Target, an endonuclease/exonuclease/phosphatase domain-containing protein from Hibiscus trionum: MNFDLISWNIRGLGRLEKARAICNLIKERKPQILFLQETKIGNFSRSLLRRMGCDRNFEFLCAPAEGSAGGLLSVWDPNYFEKSEAIISKRFILLLGKFRGTDLECGLMNIYGPSIEAEKKDFFREILTVLRNHQVAWCLGGDFNAIIGPEEKLGLS

Starting nanobody binder, numbered sequentially along the chain: EVQLVESGGGLVEAGGSLRLSCVASGLTFSDYSMAWFRQVPGQEREFVSHINWKGNIIYYADSVKGRFTISRDNAKNAMYLQMNELKPDDTAVYYCAAVNSNDPNLIRESDFAFWGQGTQVTVSS

The predicted pose of the binder on its target:
């Protein structure tokens, strides 16, 4: 069985161009799982999900942006993935469940890490705790921001 | 900014009825799936009932099925829980919860993003 997960830091979903781009991507790739980070919106309406091609045949779960910052969306095809539990945080959405037709318990984690250096240690500890607390096959996607490193021009110089 | 405010709790004799309300503000209510949970001090929150964003998928915990009815009124930004045939075991703080999701399997505390402050229901013998 082909398993296709797409993760994309969308940097805001205020424009029809981006919703159309996601719709075209879904048509071309037919992913079972889609992760979006930095949506910059507090909720997904039915009309927005329809424009994205996610209204039918998909389930979704949103972690809202705080004002215009952050925001996460996890989307999955319930014909392929049976979600049993979720954990929602401003830094990640975790979906626990099984791919249908397998006994494989999976954790699908959509991540948007902090850009503020002082928050990164606690973020990393939280992620490790979640990984240790669940004996599942892990799939991690998203933007950790920690990989950009300490070379932030505005914060260090 | 998002607020969920429960009301309608109180003291009632066993066999009686109460109607809880949850009024939401700071969100587009029709985009949210809603649930009721309850908690006895010293215990974890227990799932009571869920109603999806369209109002067409409804679940009840086995312990309340047939006695409780969940509903929503999107024009009033409100969700309700009609509780009939109340038992002393129904005594708890009742919480309203919300999440922006169409998932039909929203039964765990961790599935929800927003919570109310709770309203006390006390059922006396």

All structures and binding outcomes here are computed predictions, not laboratory measurements.

## Design 1

Problem: The binder's Asn100, in CDR3, hydrogen bonds to the backbone of target Phe44 and Cys62 and packs against Asn43 and Phe60. Its Phe114 rests on target Pro64. Does changing asparagine 100 to glycine and phenylalanine 114 to serine make it less effective at binding?

Solution: Yes, far less effective, the prediction says. No reliable pose emerges. Both substitutions remove packing surface, and either could be responsible.

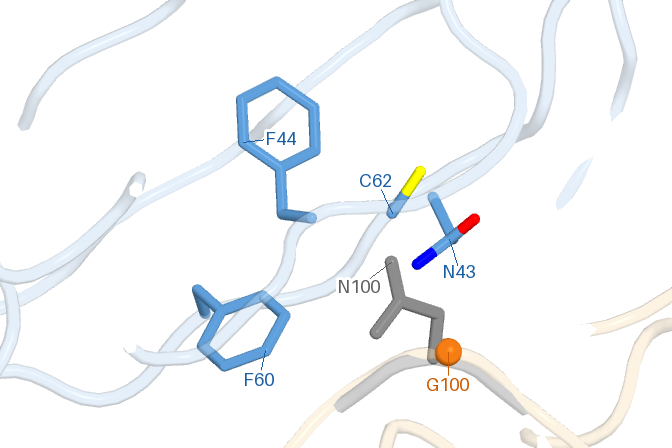
Asparagine 100 to glycine, overlaid on the earlier pose near target Asn43, Phe44, Phe60 and Cys62, with the old side chain gray, the new orange and the target blue. Each close-up shows one of several predicted models, with close polar atoms joined by dashes; the text goes by what most predictions agree on, which may be fewer bonds.

## Design 2

Problem: In CDR3, Ser101 and Asn102 hydrogen bond to the backbone of target Phe60, and Asn102 also to that of Phe58. Rate serine 101 to leucine with asparagine 102 to methionine as positive, negative or null for affinity.

Solution: Strongly negative, by prediction. The complex cannot be placed confidently. Larger nonpolar side chains probably suit this exposed target backbone poorly.

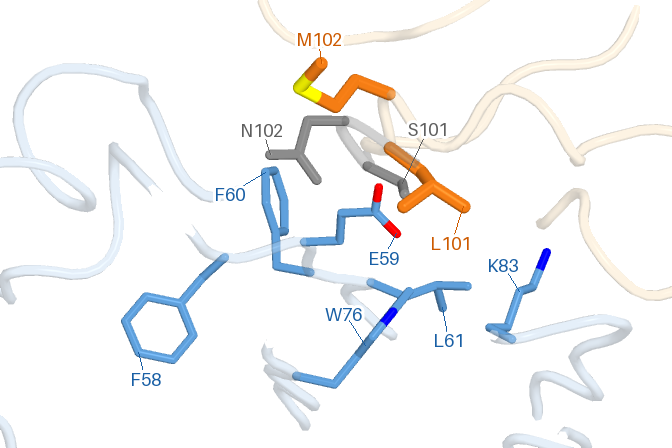
Serine 101 to leucine and asparagine 102 to methionine, overlaid on the earlier pose near target Phe58 through Leu61.

## Design 3

Problem: Asn100 bonds to the target's backbone, while Asp103 forms a salt bridge with target Lys83 but lies near the like-charged Glu59. Would asparagine 100 to leucine with aspartate 103 to glutamate be worth keeping?

Solution: No, predicted binding declines. Leu100 packs against target Phe44, Arg46, Leu49 and Phe60, and Glu103 keeps the salt bridge. The pose shifts, however, and the new packing apparently cannot replace the lost hydrogen bonds.

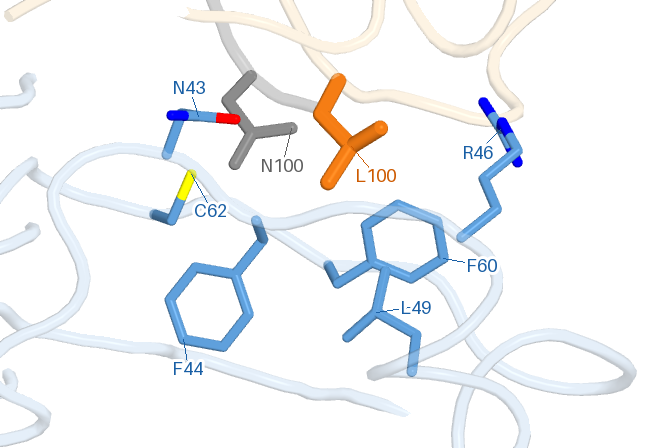
Asparagine 100 to leucine, with target Phe44, Arg46, Leu49 and Phe60.

## Design 4

Problem: Tyr32, in CDR1, hydrogen bonds to the backbone of target Gly42 and packs on Asn43. Phe114 contacts target Pro64. Does tyrosine 32 to asparagine with phenylalanine 114 to asparagine reduce affinity?

Solution: Yes, predicted affinity falls sharply. Asn32 only grazes target Asn43, Asn114 finds no lasting partner, and the binder shifts. The short amides probably lack the rings' reach.

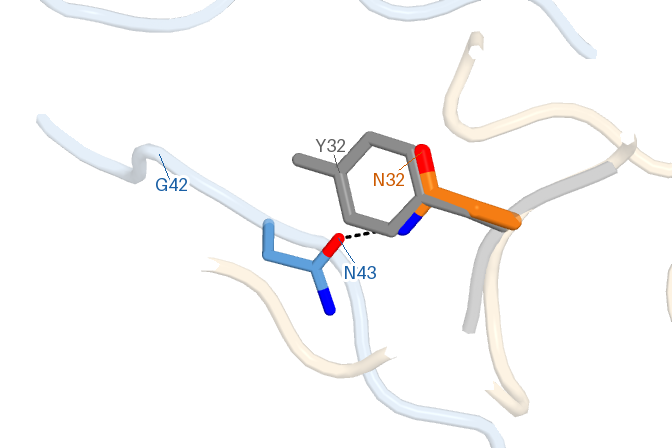
Tyrosine 32 to asparagine, with target Gly42 and Asn43.

## Design 5

Problem: Lys54, in CDR2, sits near the target's similarly positive Arg46. Is the lysine 54 to tryptophan variant worse at binding than the running best?

Solution: Yes, it is predicted to be far worse. Trp54 removes the charge pairing and packs against target Arg46, which looks favorable, so the contacts do not explain the loss.

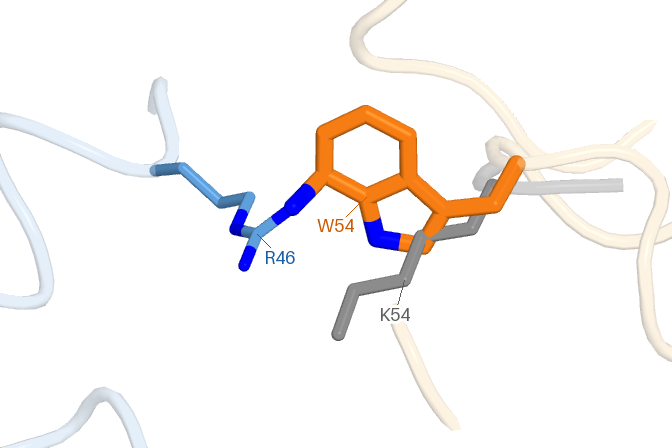
Lysine 54 to tryptophan, with target Arg46.

## Design 6

Problem: In CDR3, Ser110 hydrogen bonds to target Glu85 and the Ala86 backbone and packs on Ile87. Phe112 just brushes target Ile88. Could serine 110 to tyrosine with phenylalanine 112 to valine tighten the hold?

Solution: No, the modelled hold is much looser, with no dependable pose. Tyrosine may be too bulky so close to the target strand, or Phe112 may support the loop's shape.

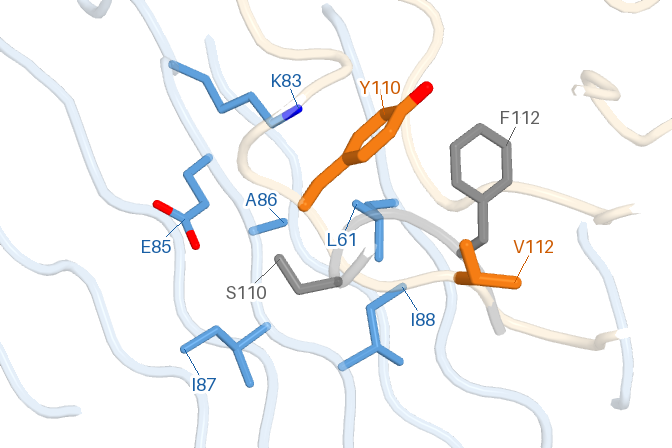
Serine 110 to tyrosine and phenylalanine 112 to valine, overlaid on the earlier pose near target Glu85 through Ile88.

## Design 7

Problem: Asp31, in CDR1, hydrogen bonds to target Asn43 and touches Ser45. Ser101 lies against target Phe60 and Leu61. Does aspartate 31 to arginine with serine 101 to isoleucine make binding less effective?

Solution: Yes, much less effective in the model, which finds no convincing arrangement. Arginine brings positive charge toward target Arg46, and isoleucine may crowd the strand. Their effects cannot be separated.

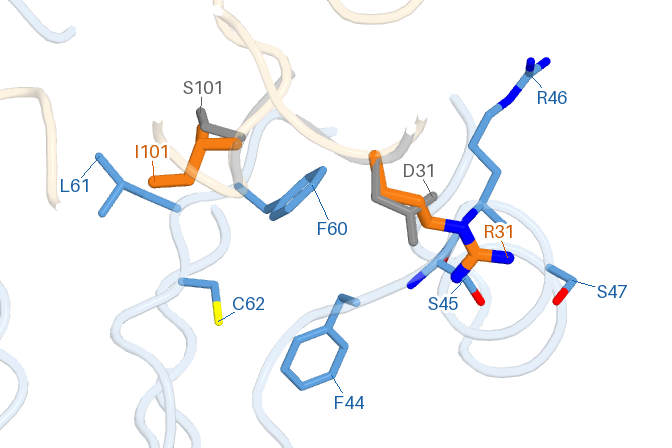
Aspartate 31 to arginine and serine 101 to isoleucine, overlaid on the earlier pose near target Ser45, Arg46, Phe60 and Leu61.

## Design 8

Problem: Asn102 bonds to the backbone on either side of target Glu59, and CDR3's Arg108 forms a salt bridge with target Glu85. Is asparagine 102 to aspartate with arginine 108 to lysine positive, negative or null?

Solution: Very negative for predicted affinity, and the pose is uncertain. Lysine preserves charge, whereas aspartate gives up a hydrogen bond donor and adds an acid near target Glu59, making it the likelier cause.

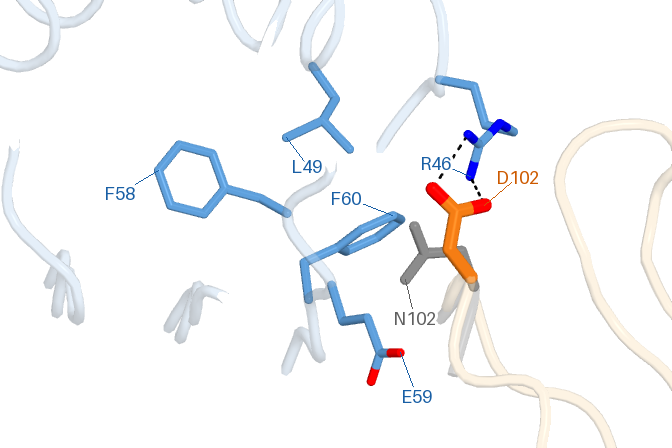
Asparagine 102 to aspartate, with target Phe58, Glu59 and Phe60.

## Design 9

Problem: Lys54 neighbors target Arg46, and Phe114 packs on target Pro64. If lysine 54 to asparagine and phenylalanine 114 to tryptophan were adopted, would they be worth keeping?

Solution: No, computed binding declines steeply. Asn54 makes no stable contact. Trp114 still meets target Pro64, but the binder's Tyr32 and Asn100 lose touch with target Asn43. Either substitution could be responsible, though replacing Lys54 has again brought no benefit.

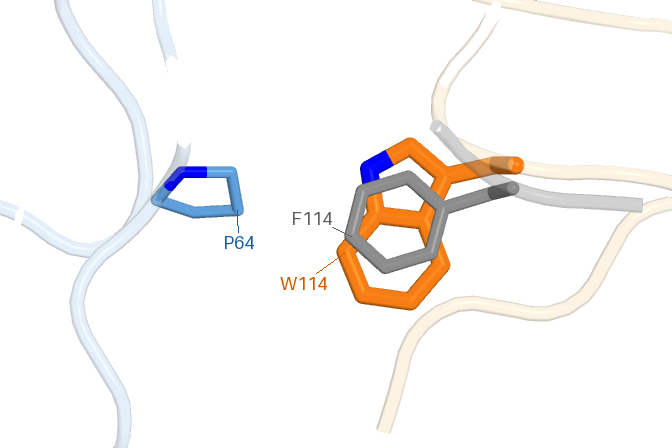
Phenylalanine 114 to tryptophan, with target Pro64.

## Design 10

Problem: Asn100 fits among target Asn43, Phe44, Phe60 and Cys62. Does asparagine 100 to glutamate alone reduce affinity?

Solution: Yes, predicted affinity drops greatly, and no trustworthy pose remains. Glutamate is longer, charged and unable to donate a side-chain hydrogen bond. Together with the glycine and leucine variants, this suggests the site needs a compact, neutral amide.

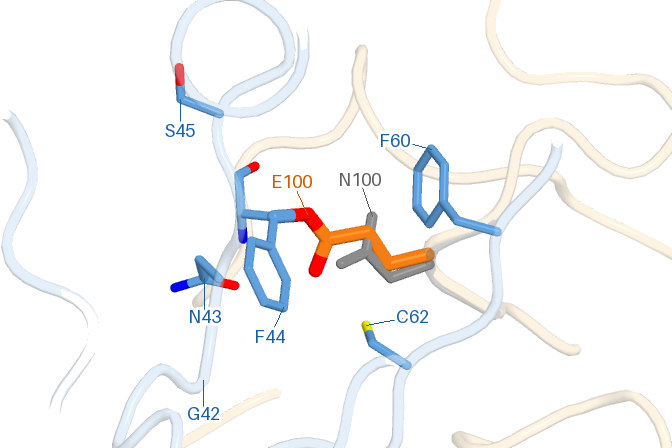
Asparagine 100 to glutamate, with target Asn43, Phe44, Phe60 and Cys62.

## Design 11

Problem: Trp53, in CDR2, packs on target Arg46. Asp103 touches target Trp76 and pairs with Lys83, close to Glu59. Is a variant with tryptophan 53 to histidine and aspartate 103 to serine worse than the running best?

Solution: No, it is predicted to be better and becomes the running best. His53 keeps the packing and adds a hydrogen bond to target Arg46. Ser103 gives up the salt bridge but hydrogen bonds to target Glu59, plausibly turning repulsion into attraction. Either or both may supply the gain.

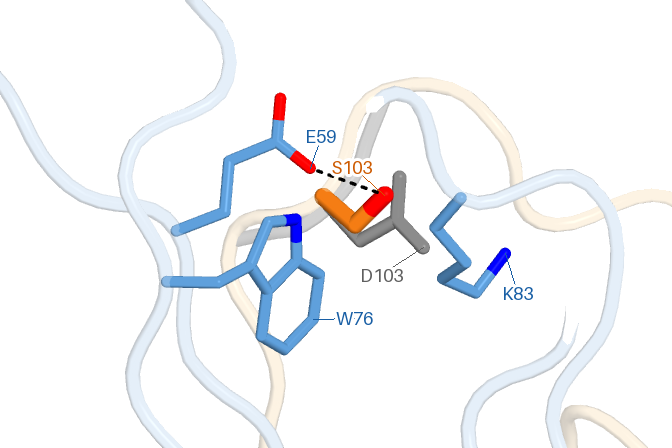
Aspartate 103 to serine, with target Glu59, Trp76 and Lys83.

## Design 12

Problem: Asp111, in CDR3, forms a salt bridge with target Lys83 and hydrogen bonds to the Ala86 backbone. Could aspartate 111 to glutamate give a tighter hold?

Solution: Yes, the predicted hold is tighter, and this becomes the running best. Glu111 keeps both interactions and also packs against target Glu85 and Ala86, probably thanks to its extra methylene. The binder's Asp31, Tyr32 and Asn100 regain contacts with target Asn43 that the previous design had lost.

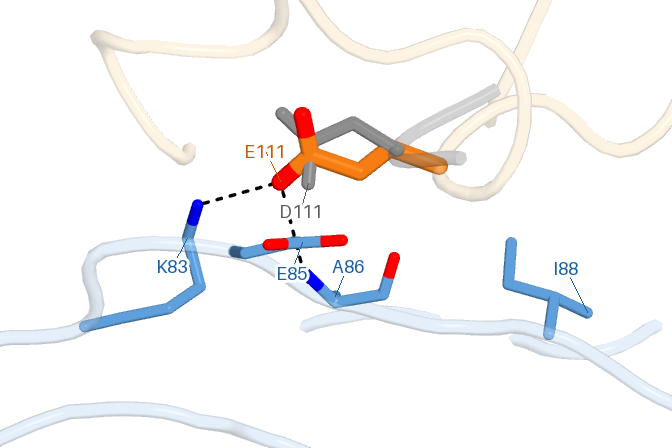
Aspartate 111 to glutamate, with target Lys83, Glu85 and Ala86.

## Design 13

Problem: Phe114 still lies on target Pro64. Does phenylalanine 114 to leucine leave the binder less effective?

Solution: Yes, modelled binding is weaker. Leu114 has no consistent target contact, and neighboring Ala113 also leaves target Pro64. Aromatic rings stack well on proline, so hydrophobicity alone seems insufficient.

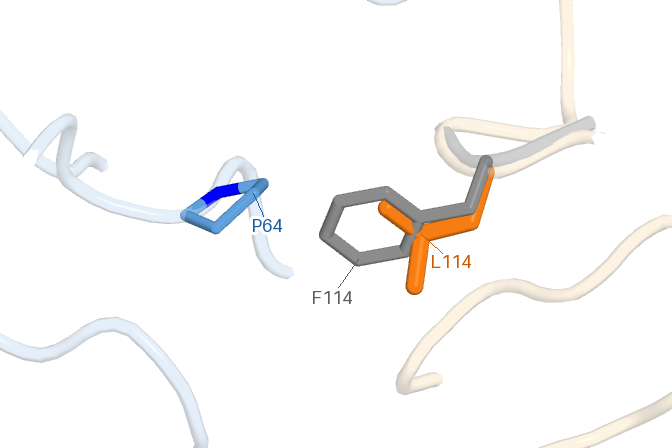
Phenylalanine 114 to leucine, with target Pro64.

## Design 14

Problem: Asn100 links the target's Phe44 and Cys62, and Arg108 pairs with target Glu85. Rate asparagine 100 to glycine with arginine 108 to lysine as positive, negative or null.

Solution: Negative, according to the prediction. Gly100 retains only the backbone bond to target Cys62, and Lys108 touches target Glu85 without a salt bridge. His53 also loses its hydrogen bond to target Arg46. Either substitution could account for the decline.

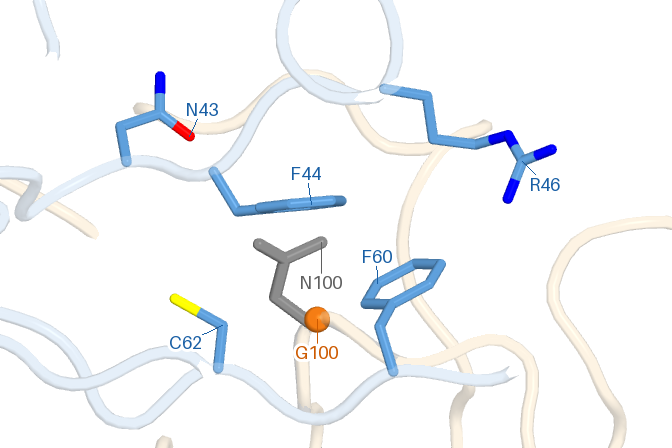
Asparagine 100 to glycine, with target Asn43, Phe44, Phe60 and Cys62.

## Design 15

Problem: Arg108 both packs and pairs with target Glu85. Would arginine 108 to lysine alone be worth keeping?

Solution: Not especially; predicted binding barely changes, and the running best stands. Lys108 keeps the packing without the salt bridge, which therefore seems dispensable. That points to Gly100 as the main liability in design 14.

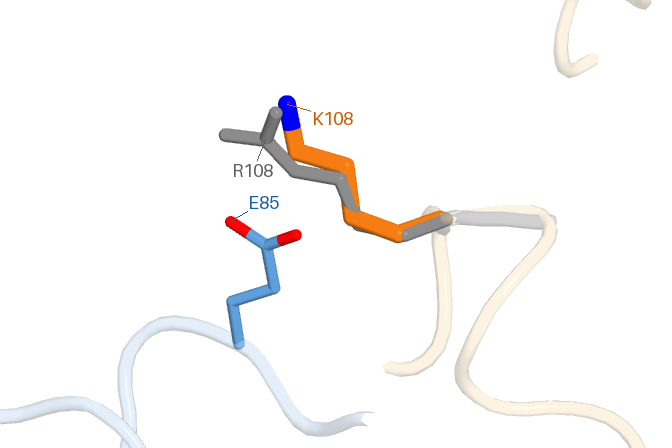
Arginine 108 to lysine, with target Glu85.

## Design 16

Problem: His53 hydrogen bonds to target Arg46, and Asn102 to the backbone of target Phe58 and Phe60. Does histidine 53 to methionine with asparagine 102 to aspartate reduce affinity?

Solution: Yes, computed affinity decreases greatly, and the binder has no well-defined placement. Methionine is a poor hydrogen bond partner, and aspartate cannot donate to a backbone carbonyl, so both may contribute.

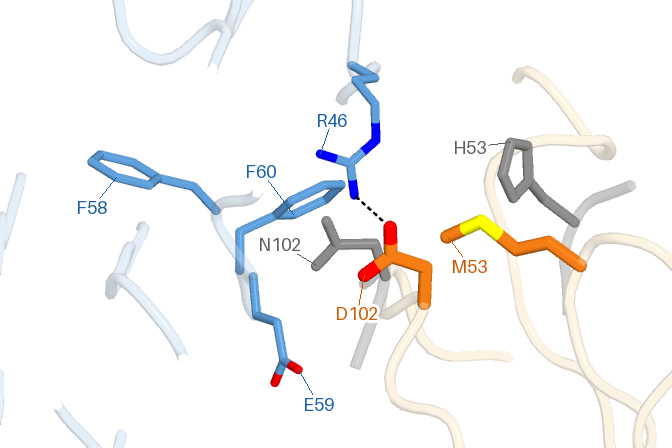
Histidine 53 to methionine and asparagine 102 to aspartate, with target Arg46, Phe58, Glu59 and Phe60.

## Design 17

Problem: Besides its hydrogen bonds, Asn102 packs against target Glu59 and Phe60. Is the asparagine 102 to glycine variant worse than the running best?

Solution: Yes, far worse in the prediction. Gly102 keeps a backbone bond to target Phe60 but loses the packing and the bond to Phe58. Glycine may also make the loop too flexible.

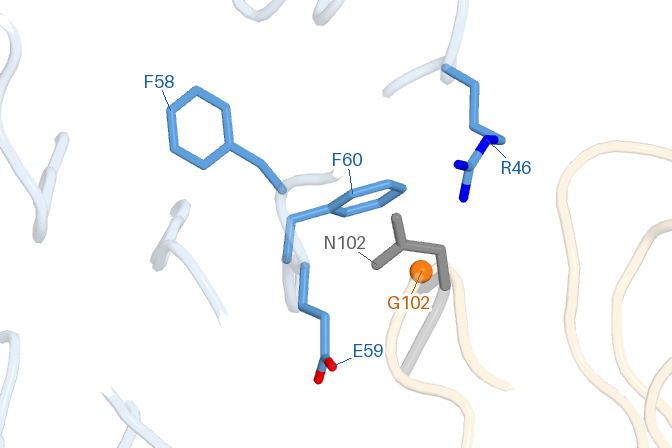
Asparagine 102 to glycine, with target Phe58, Glu59 and Phe60.

## Design 18

Problem: Asn102 spans the target's Phe58 to Phe60. Could asparagine 102 to aspartate alone tighten the hold?

Solution: No, a looser hold is predicted. Asp102 keeps its bond and packing with target Phe60 but loses Phe58 and Glu59. Since the shape is nearly unchanged, the missing donor and added charge probably matter. The decline is smaller than in design 16, suggesting that Met53 contributed there.

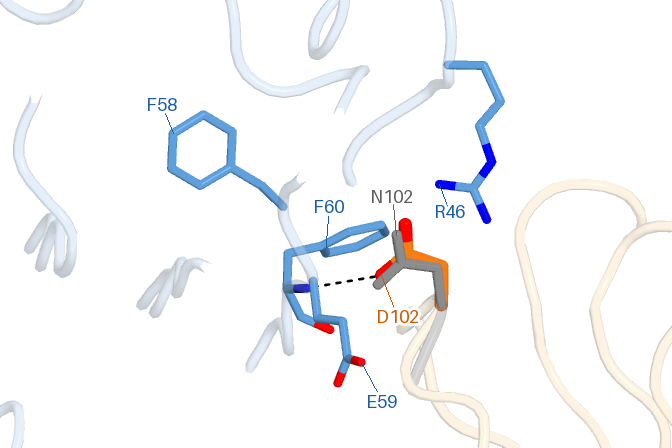
Asparagine 102 to aspartate, with target Phe58, Glu59 and Phe60.

## What the target favors

The overall best is design 12, carrying tryptophan 53 to histidine, aspartate 103 to serine and aspartate 111 to glutamate. It has a confidently modelled interface and is predicted to bind far better than the start.

Its sequence: EVQLVESGGGLVEAGGSLRLSCVASGLTFSDYSMAWFRQVPGQEREFVSHINHKGNIIYYADSVKGRFTISRDNAKNAMYLQMNELKPDDTAVYYCAAVNSNSPNLIRESEFAFWGQGTQVTVSS

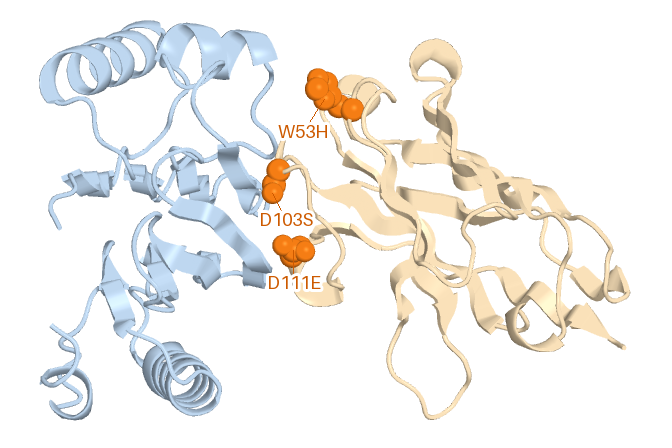
The final complex, with the target pale blue, the binder pale orange and the substituted side chains as orange spheres.

The predictions favor a CDR3 that hydrogen bonds along the target's backbone from Phe58 to Cys62, using asparagine at binder positions 100 and 102 and probably a small serine between them. Glutamate at 111 suits target Lys83 and the adjoining strand, and phenylalanine at 114 suits target Pro64. His53, facing target Arg46, and neutral Ser103, beside target Glu59, are favored as a pair. Position 108 accepts arginine or lysine.

The predictions disfavor glycine or acids at binder positions 100 and 102, leucine at 114 and tryptophan at 54. Trading Asp31, Tyr32, Ser101 or Ser110 for very different side chains also looks risky, although each was changed only alongside another substitution.